# Nanobody design review: HesB

The target was the Fe-S cluster assembly protein HesB from Micrococcales.

Target sequence: MLTLTENAGTVVSDLVSRASETDTAGLRIQQGDNRFDIAIADAPAPTEVVVEREGARVFMDAPVAQVLDEMTLDAVVTPEGDIRFALAPQL

Starting nanobody, numbered sequentially and not by an antibody scheme: EVQLVESGGGLVQPGRSLTLSCAASGSIFSDDAMGWYRQAPGKQRELVAAIRDGATKYADSVKGRFTISRDNAKNSIYLQMNSLRPEDTALYYCARFGWDPDFALYWGQGTQVTVSS

Predicted starting complex, target first:
Amino acid sequence: MLTLTENAGTVVSDLVSRASETDTAGLRIQQGDNRFDIAIADAPAPTEVVVEREGARVFMDAPVAQVLDEMTLDAVVTPEGDIRFALAPQL
Amino acid sequence: EVQLVESGGGLVQPGRSLTLSCAASGSIFSDDAMGWYRQAPGKQRELVAAIRDGATKYADSVKGRFTISRDNAKNSIYLQMNSLRPEDTALYYCARFGWDPDFALYWGQGTQVTVSS
């Protein structure tokens, strides 16, 4: 199952709270052509897998959840102040 | 845009070895994780191996047989596949897991490995 670092949880919570006032909102990871994309969603779809860390929520359909199984989502803030998400294998 | 090009696939007999290569073109961060996925017909794509900063992870089905390695100077990763079995038959994809501002997990077109008598 995908996990979140503490930093990723904080970043996701901040982004979601700025974009939505619902308490079911989260970050959706979705499959593009040969990459994943992210978006803010007000709620998970009924068939989506939900991963949570301290109130931060990430939504994925089953195929995406399988690809990201045994991965950790991290977030970094660049020196310029930009937010960047990263994936790493759980070790 | 990052492009990932896999090579080294082919038809081999059970018990033999292959080495897959993946060259990345474009800008990547040196601390991005990279890895290999595979997809057999009718199955979901599954992680085979991943590497970040020398740390490695393997699917249980390949532990002890496959070895991932990375050459940052060449922007490349490799998968040494030993003691190949028919169940290793799949399309093997190279993947980059790091994200940048317009980001995704990237993967290539895949290279076919077929293990058969």
């Amino acid at each position: 199952m995908l996990t979140l670092t503490e930093n990723a949880g904080t970043v996701v919570s901040d982004l979601v709270s700025r974009a939505s006032e619902t308490d079911t909102a989260g970050l959706r990871i979705q499959q593009g052509d040969n990459r994943f994309d992210i978006a803010i969603a007000d709620a998970p779809a009924p068939t989506e897998v939900v991963v949570e860390r301290e109130g931060a929520r990430v939504f994925m359909d089953a195929p995406v959840a399988q690809v990201l199984d045994e991965m950790t989502l991290d977030a970094v803030v660049t020196p310029e102040g930009d937010i960047r998400f990263a994936l790493a294998p759980q070790l | 845009e990052v492009q990932l090009v896999e090579s080294g696939g082919g038809l081999v007999q059970p018990g033999r070895s292959l080495t897959l290569s993946c060259a990345a073109s474009g800008s990547i961060f040196s601390d991005d994780a990279m890895g290999w996925y595979r997809q057999a017909p009718g199955k979901q794509r599954e992680l085979v191996a991943a590497i970040r900063d020398g740390a490695t992870k393997y699917a249980d089905s390949v532990k002890g047989r496959f070895t991932i390695s990375r050459d940052n100077a060449k922007n490349s990763i490799y998968l040494q596949m030993n003691s190949l079995r028919p169940e290793d038959t799949a399309l093997y994809y190279c993947a980059r897991f790091g994200w940048d501002p317009d980001f995704a997990l990237y993967w290539g077109q895949g290279t076919q490995v077929t293990v058969s008598s």

All structures and changes in binding described here were computed, not measured.

## Step 1: Ala33Gly/Lys57Val

In silico, the Ala33Gly/Lys57Val variant's affinity declined relative to the starting design, which remained the template (the best design so far). Lys57 in CDR2 had formed a salt bridge with target Glu70, lain against target Pro89 and hydrogen-bonded to the backbone of target Gln90. Ala33 in CDR1 had only grazed the target. The variant could not be placed reliably. Valine can make neither of lysine's polar bonds, a plausible cause, but glycine may also have loosened CDR1.

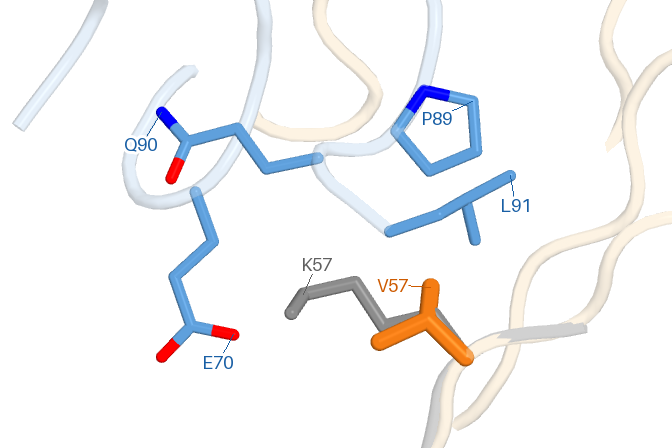
Lys57Val laid onto the earlier pose, with the old side chain gray, the new one orange, and target Glu70, Pro89, Gln90 and Leu91 blue. The close-ups each come from a single predicted structure, whose polar contacts are dashed; the discussion ignores those that don't recur across predictions.

## Step 2: Trp99Tyr

Trp99Tyr was not expected to alter affinity. This CDR3 tryptophan had rested on target Phe85 and Ala86. Tyrosine kept the latter contact, reached target Val76 and Arg84, and hydrogen-bonded to target Asp74. Elsewhere, binder Asp102 gained a salt bridge with target Arg35, while binder Leu105 lost its backbone hydrogen bond with target Phe36. Gains and losses may have cancelled, and the swap was not kept.

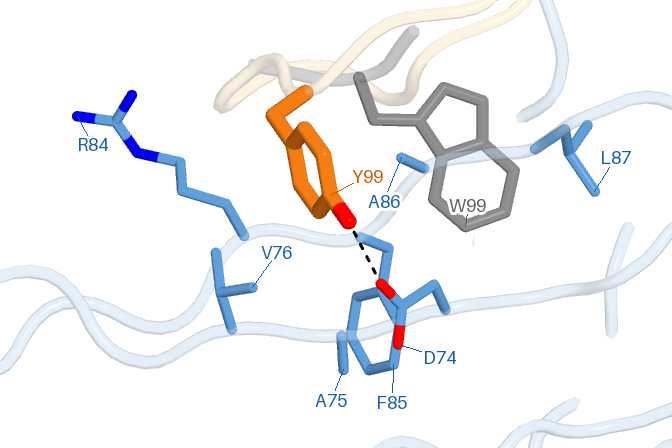
Trp99Tyr beside target Asp74, Val76, Arg84, Phe85 and Ala86.

## Step 3: Ala55Leu

Following Ala55Leu, the modelled complex was about as stable as before, and the template stood. Both side chains at this CDR2 position touched Leu91, the last residue of the target chain. A chain end is often mobile, which may be why extra hydrophobic bulk earned nothing there.

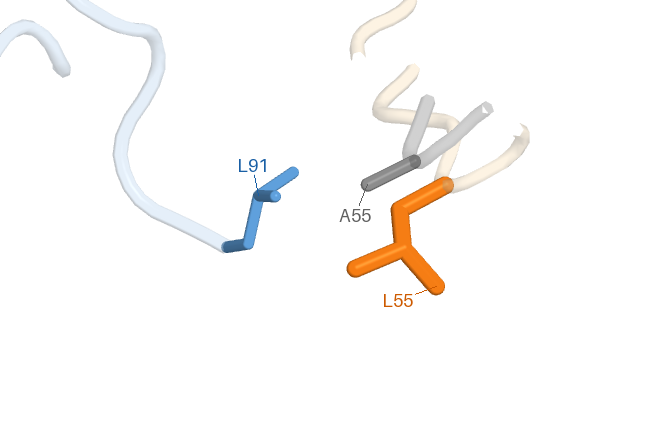
Ala55Leu next to target Leu91.

## Step 4: Ala55Arg/Trp99Gly

With Ala55Arg/Trp99Gly, predicted binding stayed put, and neither swap was kept. Arg55 still lay against target Leu91. Gly99 gave up the ring's packing, but its backbone hydrogen-bonded to target Arg84 and Phe85, and binder Asp31 gained a salt bridge with that arginine. These polar contacts may have compensated for the missing indole.

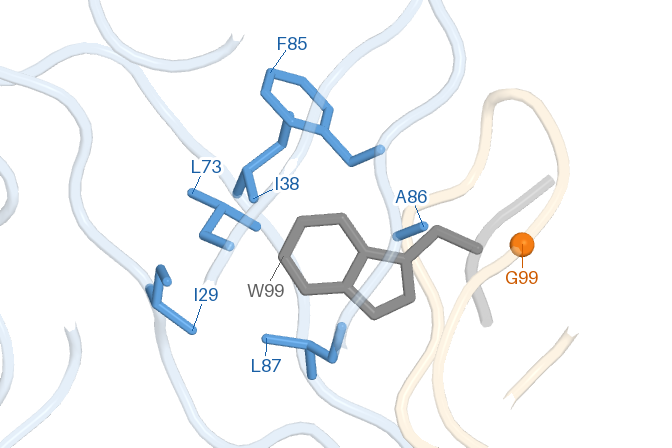
Trp99Gly with target Ile38, Phe85, Ala86 and Leu87.

## Step 5: Arg52Asp

Once Arg52Asp was made, the binder was predicted to grip about as tightly as the template, which was retained. Arg52 in CDR2 had leaned on target Ala88, whereas aspartate met target Leu91. Neither had a salt-bridge partner on the target, which may explain why reversing the charge mattered so little.

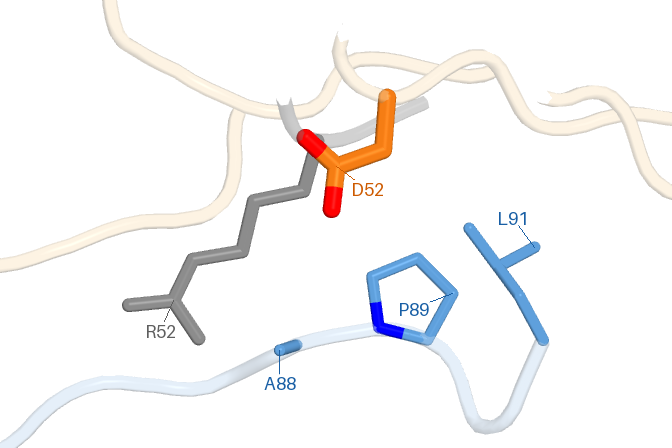
Arg52Asp near target Ala88, Pro89 and Leu91.

## Step 6: Ala104Gly/Leu105Ala

The computed affinity of Ala104Gly/Leu105Ala was on par with the template's, and the pair was set aside. In CDR3, Ala104 had touched target Arg35, but glycine found no lasting partner. Ala105 stayed against target Phe36 without the backbone hydrogen bond. New contacts from binder Asp102 to target Arg35 and from binder Phe103 to target Phe36 perhaps offset the trimming.

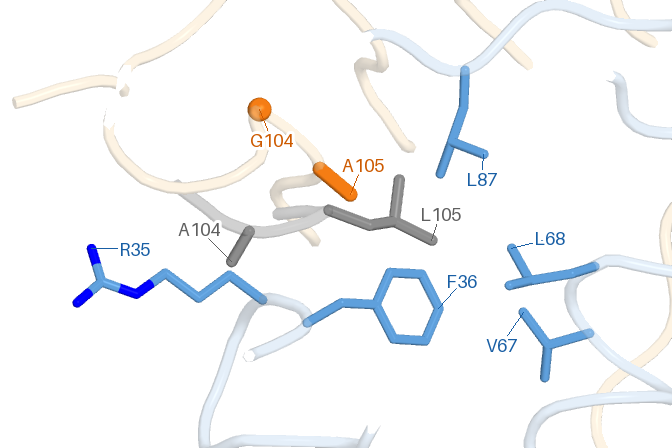
Ala104Gly/Leu105Ala with target Arg35, Phe36 and Leu87.

## Step 7: Tyr106Gln

In silico, Tyr106Gln left affinity essentially unaltered and was not adopted. The CDR3 tyrosine had lain along target Arg35, while glutamine merely brushed target Asn34. Aromatic rings often pair well with arginine, but this pairing seemed to contribute little.

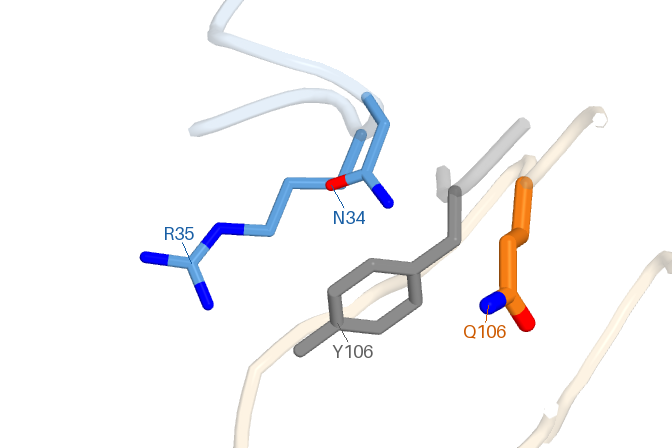
Tyr106Gln beside target Asn34 and Arg35.

## Step 8: Asp100Glu/Tyr106Leu

After Asp100Glu/Tyr106Leu, the complex was predicted to be about equally stable, so the template held. Asp100 in CDR3 had skimmed target Arg84, and the longer glutamate still formed no salt bridge with it. Leu106 made only glancing contact with target Asn34 and Arg35, again suggesting that the tyrosine ring was dispensable.

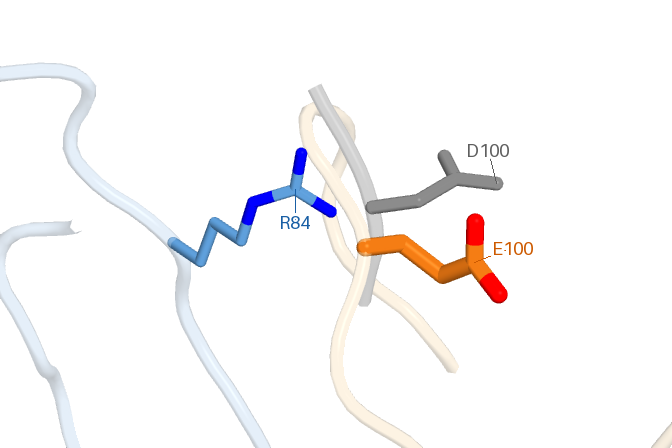
Asp100Glu near target Arg84.

## Step 9: Phe103Leu/Ala104Val

Making Phe103Leu/Ala104Val left modelled binding about where it was, and the template did not change. Phe103 in CDR3 had nestled against target Ile38 and Phe85, whereas leucine sat against target Arg35. Val104 left that arginine for target Phe36 and Leu87, adding a backbone hydrogen bond with the phenylalanine. One set of hydrophobic contacts appeared to have been traded for another.

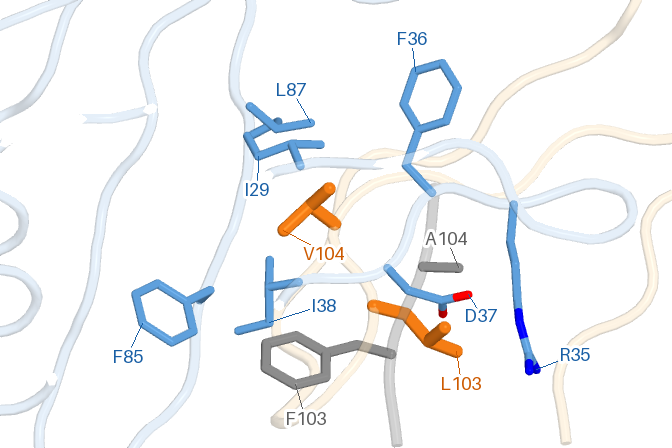
Phe103Leu/Ala104Val among target Arg35, Phe36, Ile38, Phe85 and Leu87.

## Step 10: Ala50Gln/Trp99Ile

With Ala50Gln/Trp99Ile in place, the binder was expected to hold the target more loosely than the template did, and the pair was dropped. Ala50 in CDR2 had fitted against target Pro89, and Trp99 against target Phe85 and Ala86. No dependable pose emerged for the variant. A longer, polar glutamine might have crowded the proline, but this step alone could not separate the two swaps.

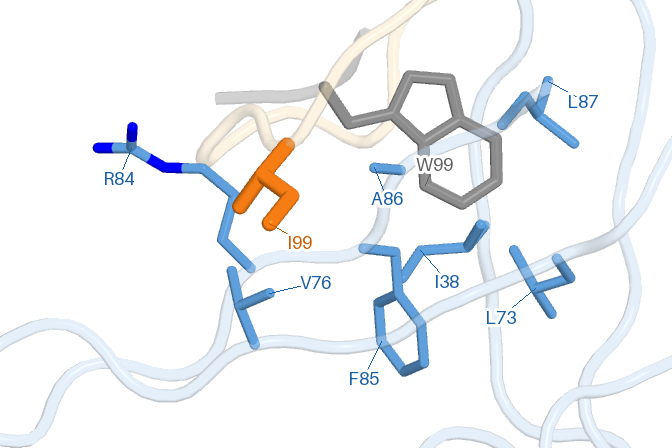
Trp99Ile laid onto the earlier pose, with target Val76, Arg84, Phe85 and Ala86.

## Step 11: Trp99Ile

The Trp99Ile variant's predicted affinity roughly matched the template's, and it was not carried forward. Isoleucine preserved the hydrophobic contacts with target Phe85 and Ala86, and binder Asp102 gained a salt bridge with target Arg35. This pointed to Ala50Gln as the likely liability in step 10, although an effect of the combination remained possible.

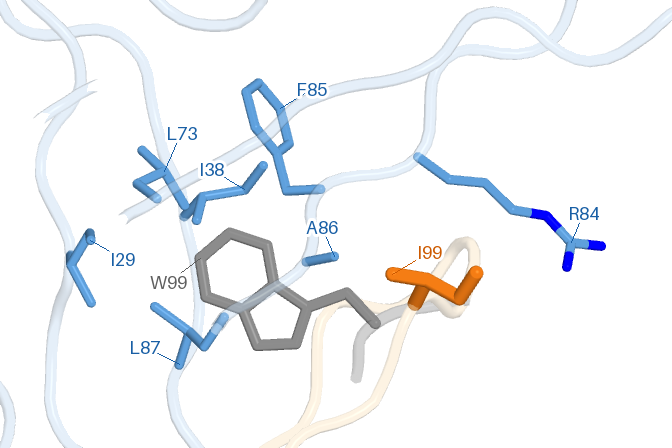
Trp99Ile with target Ile38, Phe85, Ala86 and Leu87.

## Step 12: Trp99Phe

Trp99Phe was computed to have little effect on affinity, leaving the template in place. Phenylalanine kept tryptophan's partners, added target Leu87 and made a backbone hydrogen bond with target Phe85. The richer contacts did not explain the flat result, though that result agreed with the tolerance of tyrosine, glycine and isoleucine here.

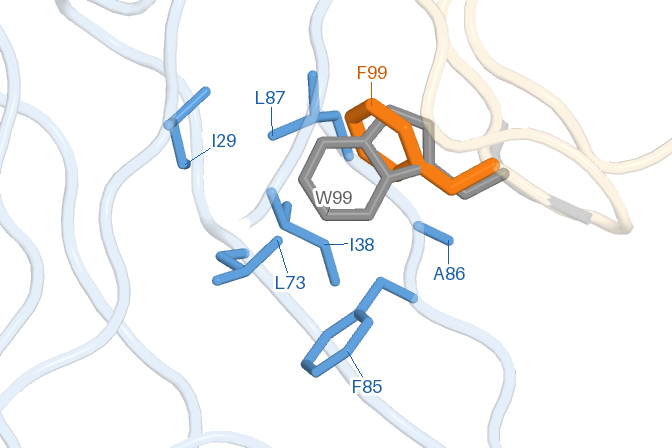
Trp99Phe against target Phe85, Ala86 and Leu87.

## Step 13: Ala55Arg/Leu105Phe

Following Ala55Arg/Leu105Phe, the modelled complex was about as stable as the template's, and neither swap was retained. Arg55 again met target Leu91. Phe105 spanned target Phe36 and Leu87 but lacked leucine's backbone hydrogen bond. Taken with step 6, this suggested that side-chain size at binder position 105 was not limiting.

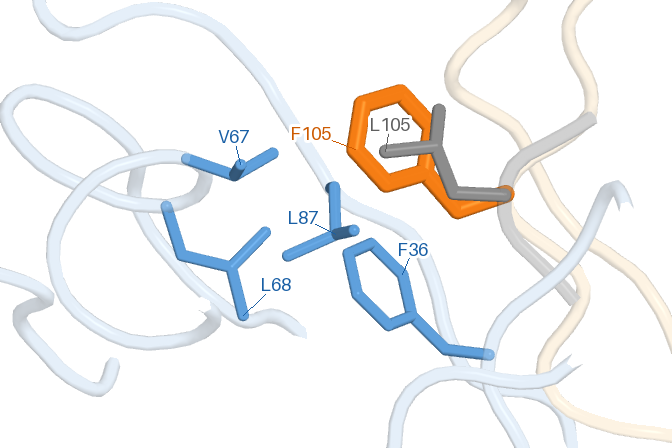
Leu105Phe with target Phe36, Val67, Leu68 and Leu87.

## Step 14: Arg52Gln/Ala104Pro

With Arg52Gln/Ala104Pro, predicted binding went up, and this variant became the template. Gln52 only brushed target Ala88 and Pro89. Where Ala104 had touched target Arg35, proline settled onto the target strand at Phe85, Ala86 and Leu87. Binder Pro101 and Phe103 gained contacts with target Arg84 and Phe36 respectively, and binder Asp102 formed a salt bridge with target Arg35. Binder Phe29 lost its contact with target Arg84, and binder Leu105 its backbone hydrogen bond.

Proline offers a nonpolar ring and restricts the backbone, so it may have held CDR3 against this hydrophobic strand in a way that glycine and valine had not. Neither swap was tested alone, however, so the credit belonged to the pair.

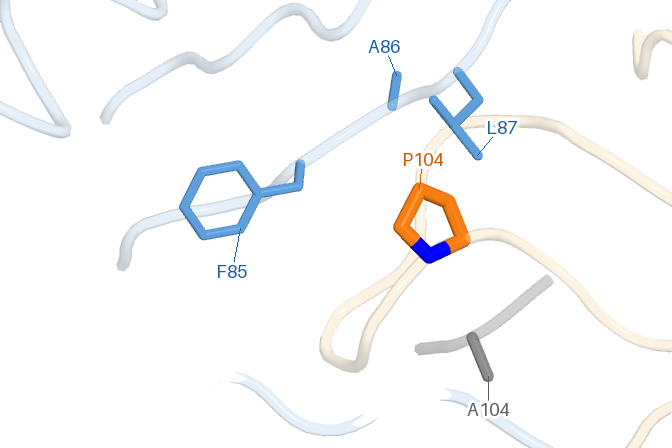
Ala104Pro, with the old binder laid onto the new pose, beside target Phe85, Ala86 and Leu87.

## Step 15: Ala50Gly

Once Ala50Gly was made, the binder was predicted to grip more loosely than the new template, so alanine stayed. Without the methyl group, the residue scarcely reached target Pro89, and framework Leu47 of the binder lost contact with target Met71. Together with step 10, this suggested a snug site that glycine underfilled and glutamine probably overfilled.

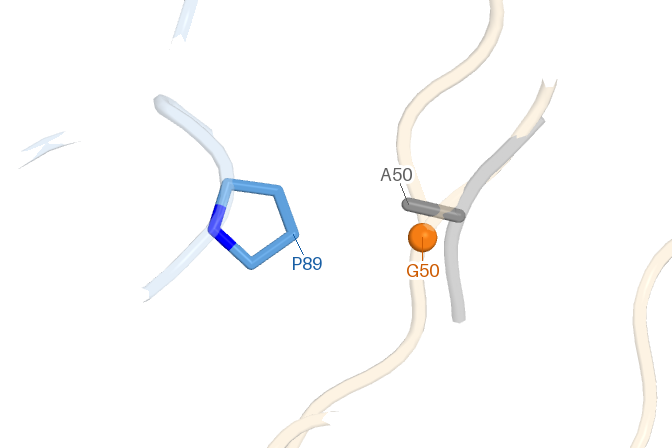
Ala50Gly next to target Pro89.

## Step 16: Gly98Pro

In silico, the Gly98Pro variant's affinity improved greatly over the template's, and the swap was kept. Gly98 in CDR3 had only skimmed target Phe85, Ala86 and Leu87, and proline merely skimmed the first two. The salt bridge from binder Asp102 to target Arg35 disappeared, as did contacts from binder Leu47 to target Met71 and from binder Phe103 to target Ile38. These changes did not explain the gain. Replacing the most flexible residue with the most constrained may have preorganized the loop, lowering the entropic cost of binding.

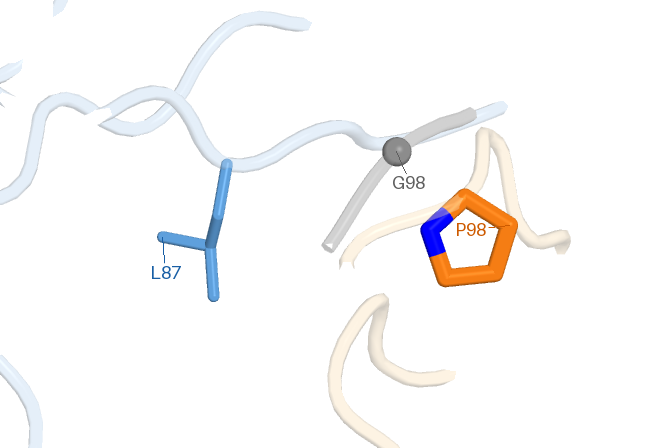
Gly98Pro near target Leu87.

## Final design: Arg52Gln/Gly98Pro/Ala104Pro

The best design carried Arg52Gln/Gly98Pro/Ala104Pro. It was predicted to bind far better than the starting nanobody, and its interface was modelled with confidence.

Final sequence: EVQLVESGGGLVQPGRSLTLSCAASGSIFSDDAMGWYRQAPGKQRELVAAIQDGATKYADSVKGRFTISRDNAKNSIYLQMNSLRPEDTALYYCARFPWDPDFPLYWGQGTQVTVSS

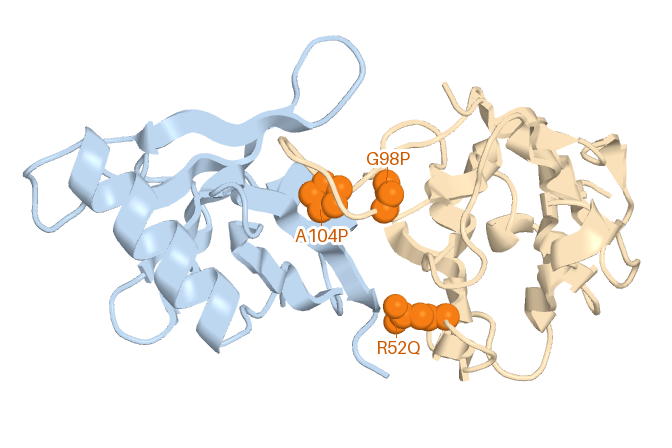
The whole final complex, with the target pale blue, the binder pale orange, and the side chains of Gln52, Pro98 and Pro104 as orange spheres.

## What the predictions favored

The predictions favored a proline-rich, presumably stiffer CDR3 laid across the target's hydrophobic strand residues. Pro98 gave the only gain traceable to a single swap, while Pro104, introduced with Gln52, covered target Phe85 to Leu87. In the final model, binder Phe97 met target Met71 and Leu87, and binder Phe103 met target Ile29, Phe36, Leu68 and Leu87. Binder Asp100 supplied an acidic partner for target Arg35 and a backbone hydrogen bond to target Phe85. The binder's framework aromatics Tyr37 and Trp107 rested on target Val67, although they, like Phe97, were never varied.

In CDR2, the preference was for a small nonpolar side chain at position 50 against target Pro89, and probably for a long, positively charged one at 57 to reach target Glu70. Binder positions 55, 99, 105 and 106 accepted quite different side chains, but only the starting loop was probed, and Trp99 made broader contacts in the final model.

The changes to avoid were removing the Ala50 methyl group, probably enlarging that residue, and the Ala33Gly/Lys57Val pair. Extra bulk or extra contacts alone repeatedly left predicted binding unchanged, so the shape of CDR3 appeared to matter more to this target than the size of its side chains.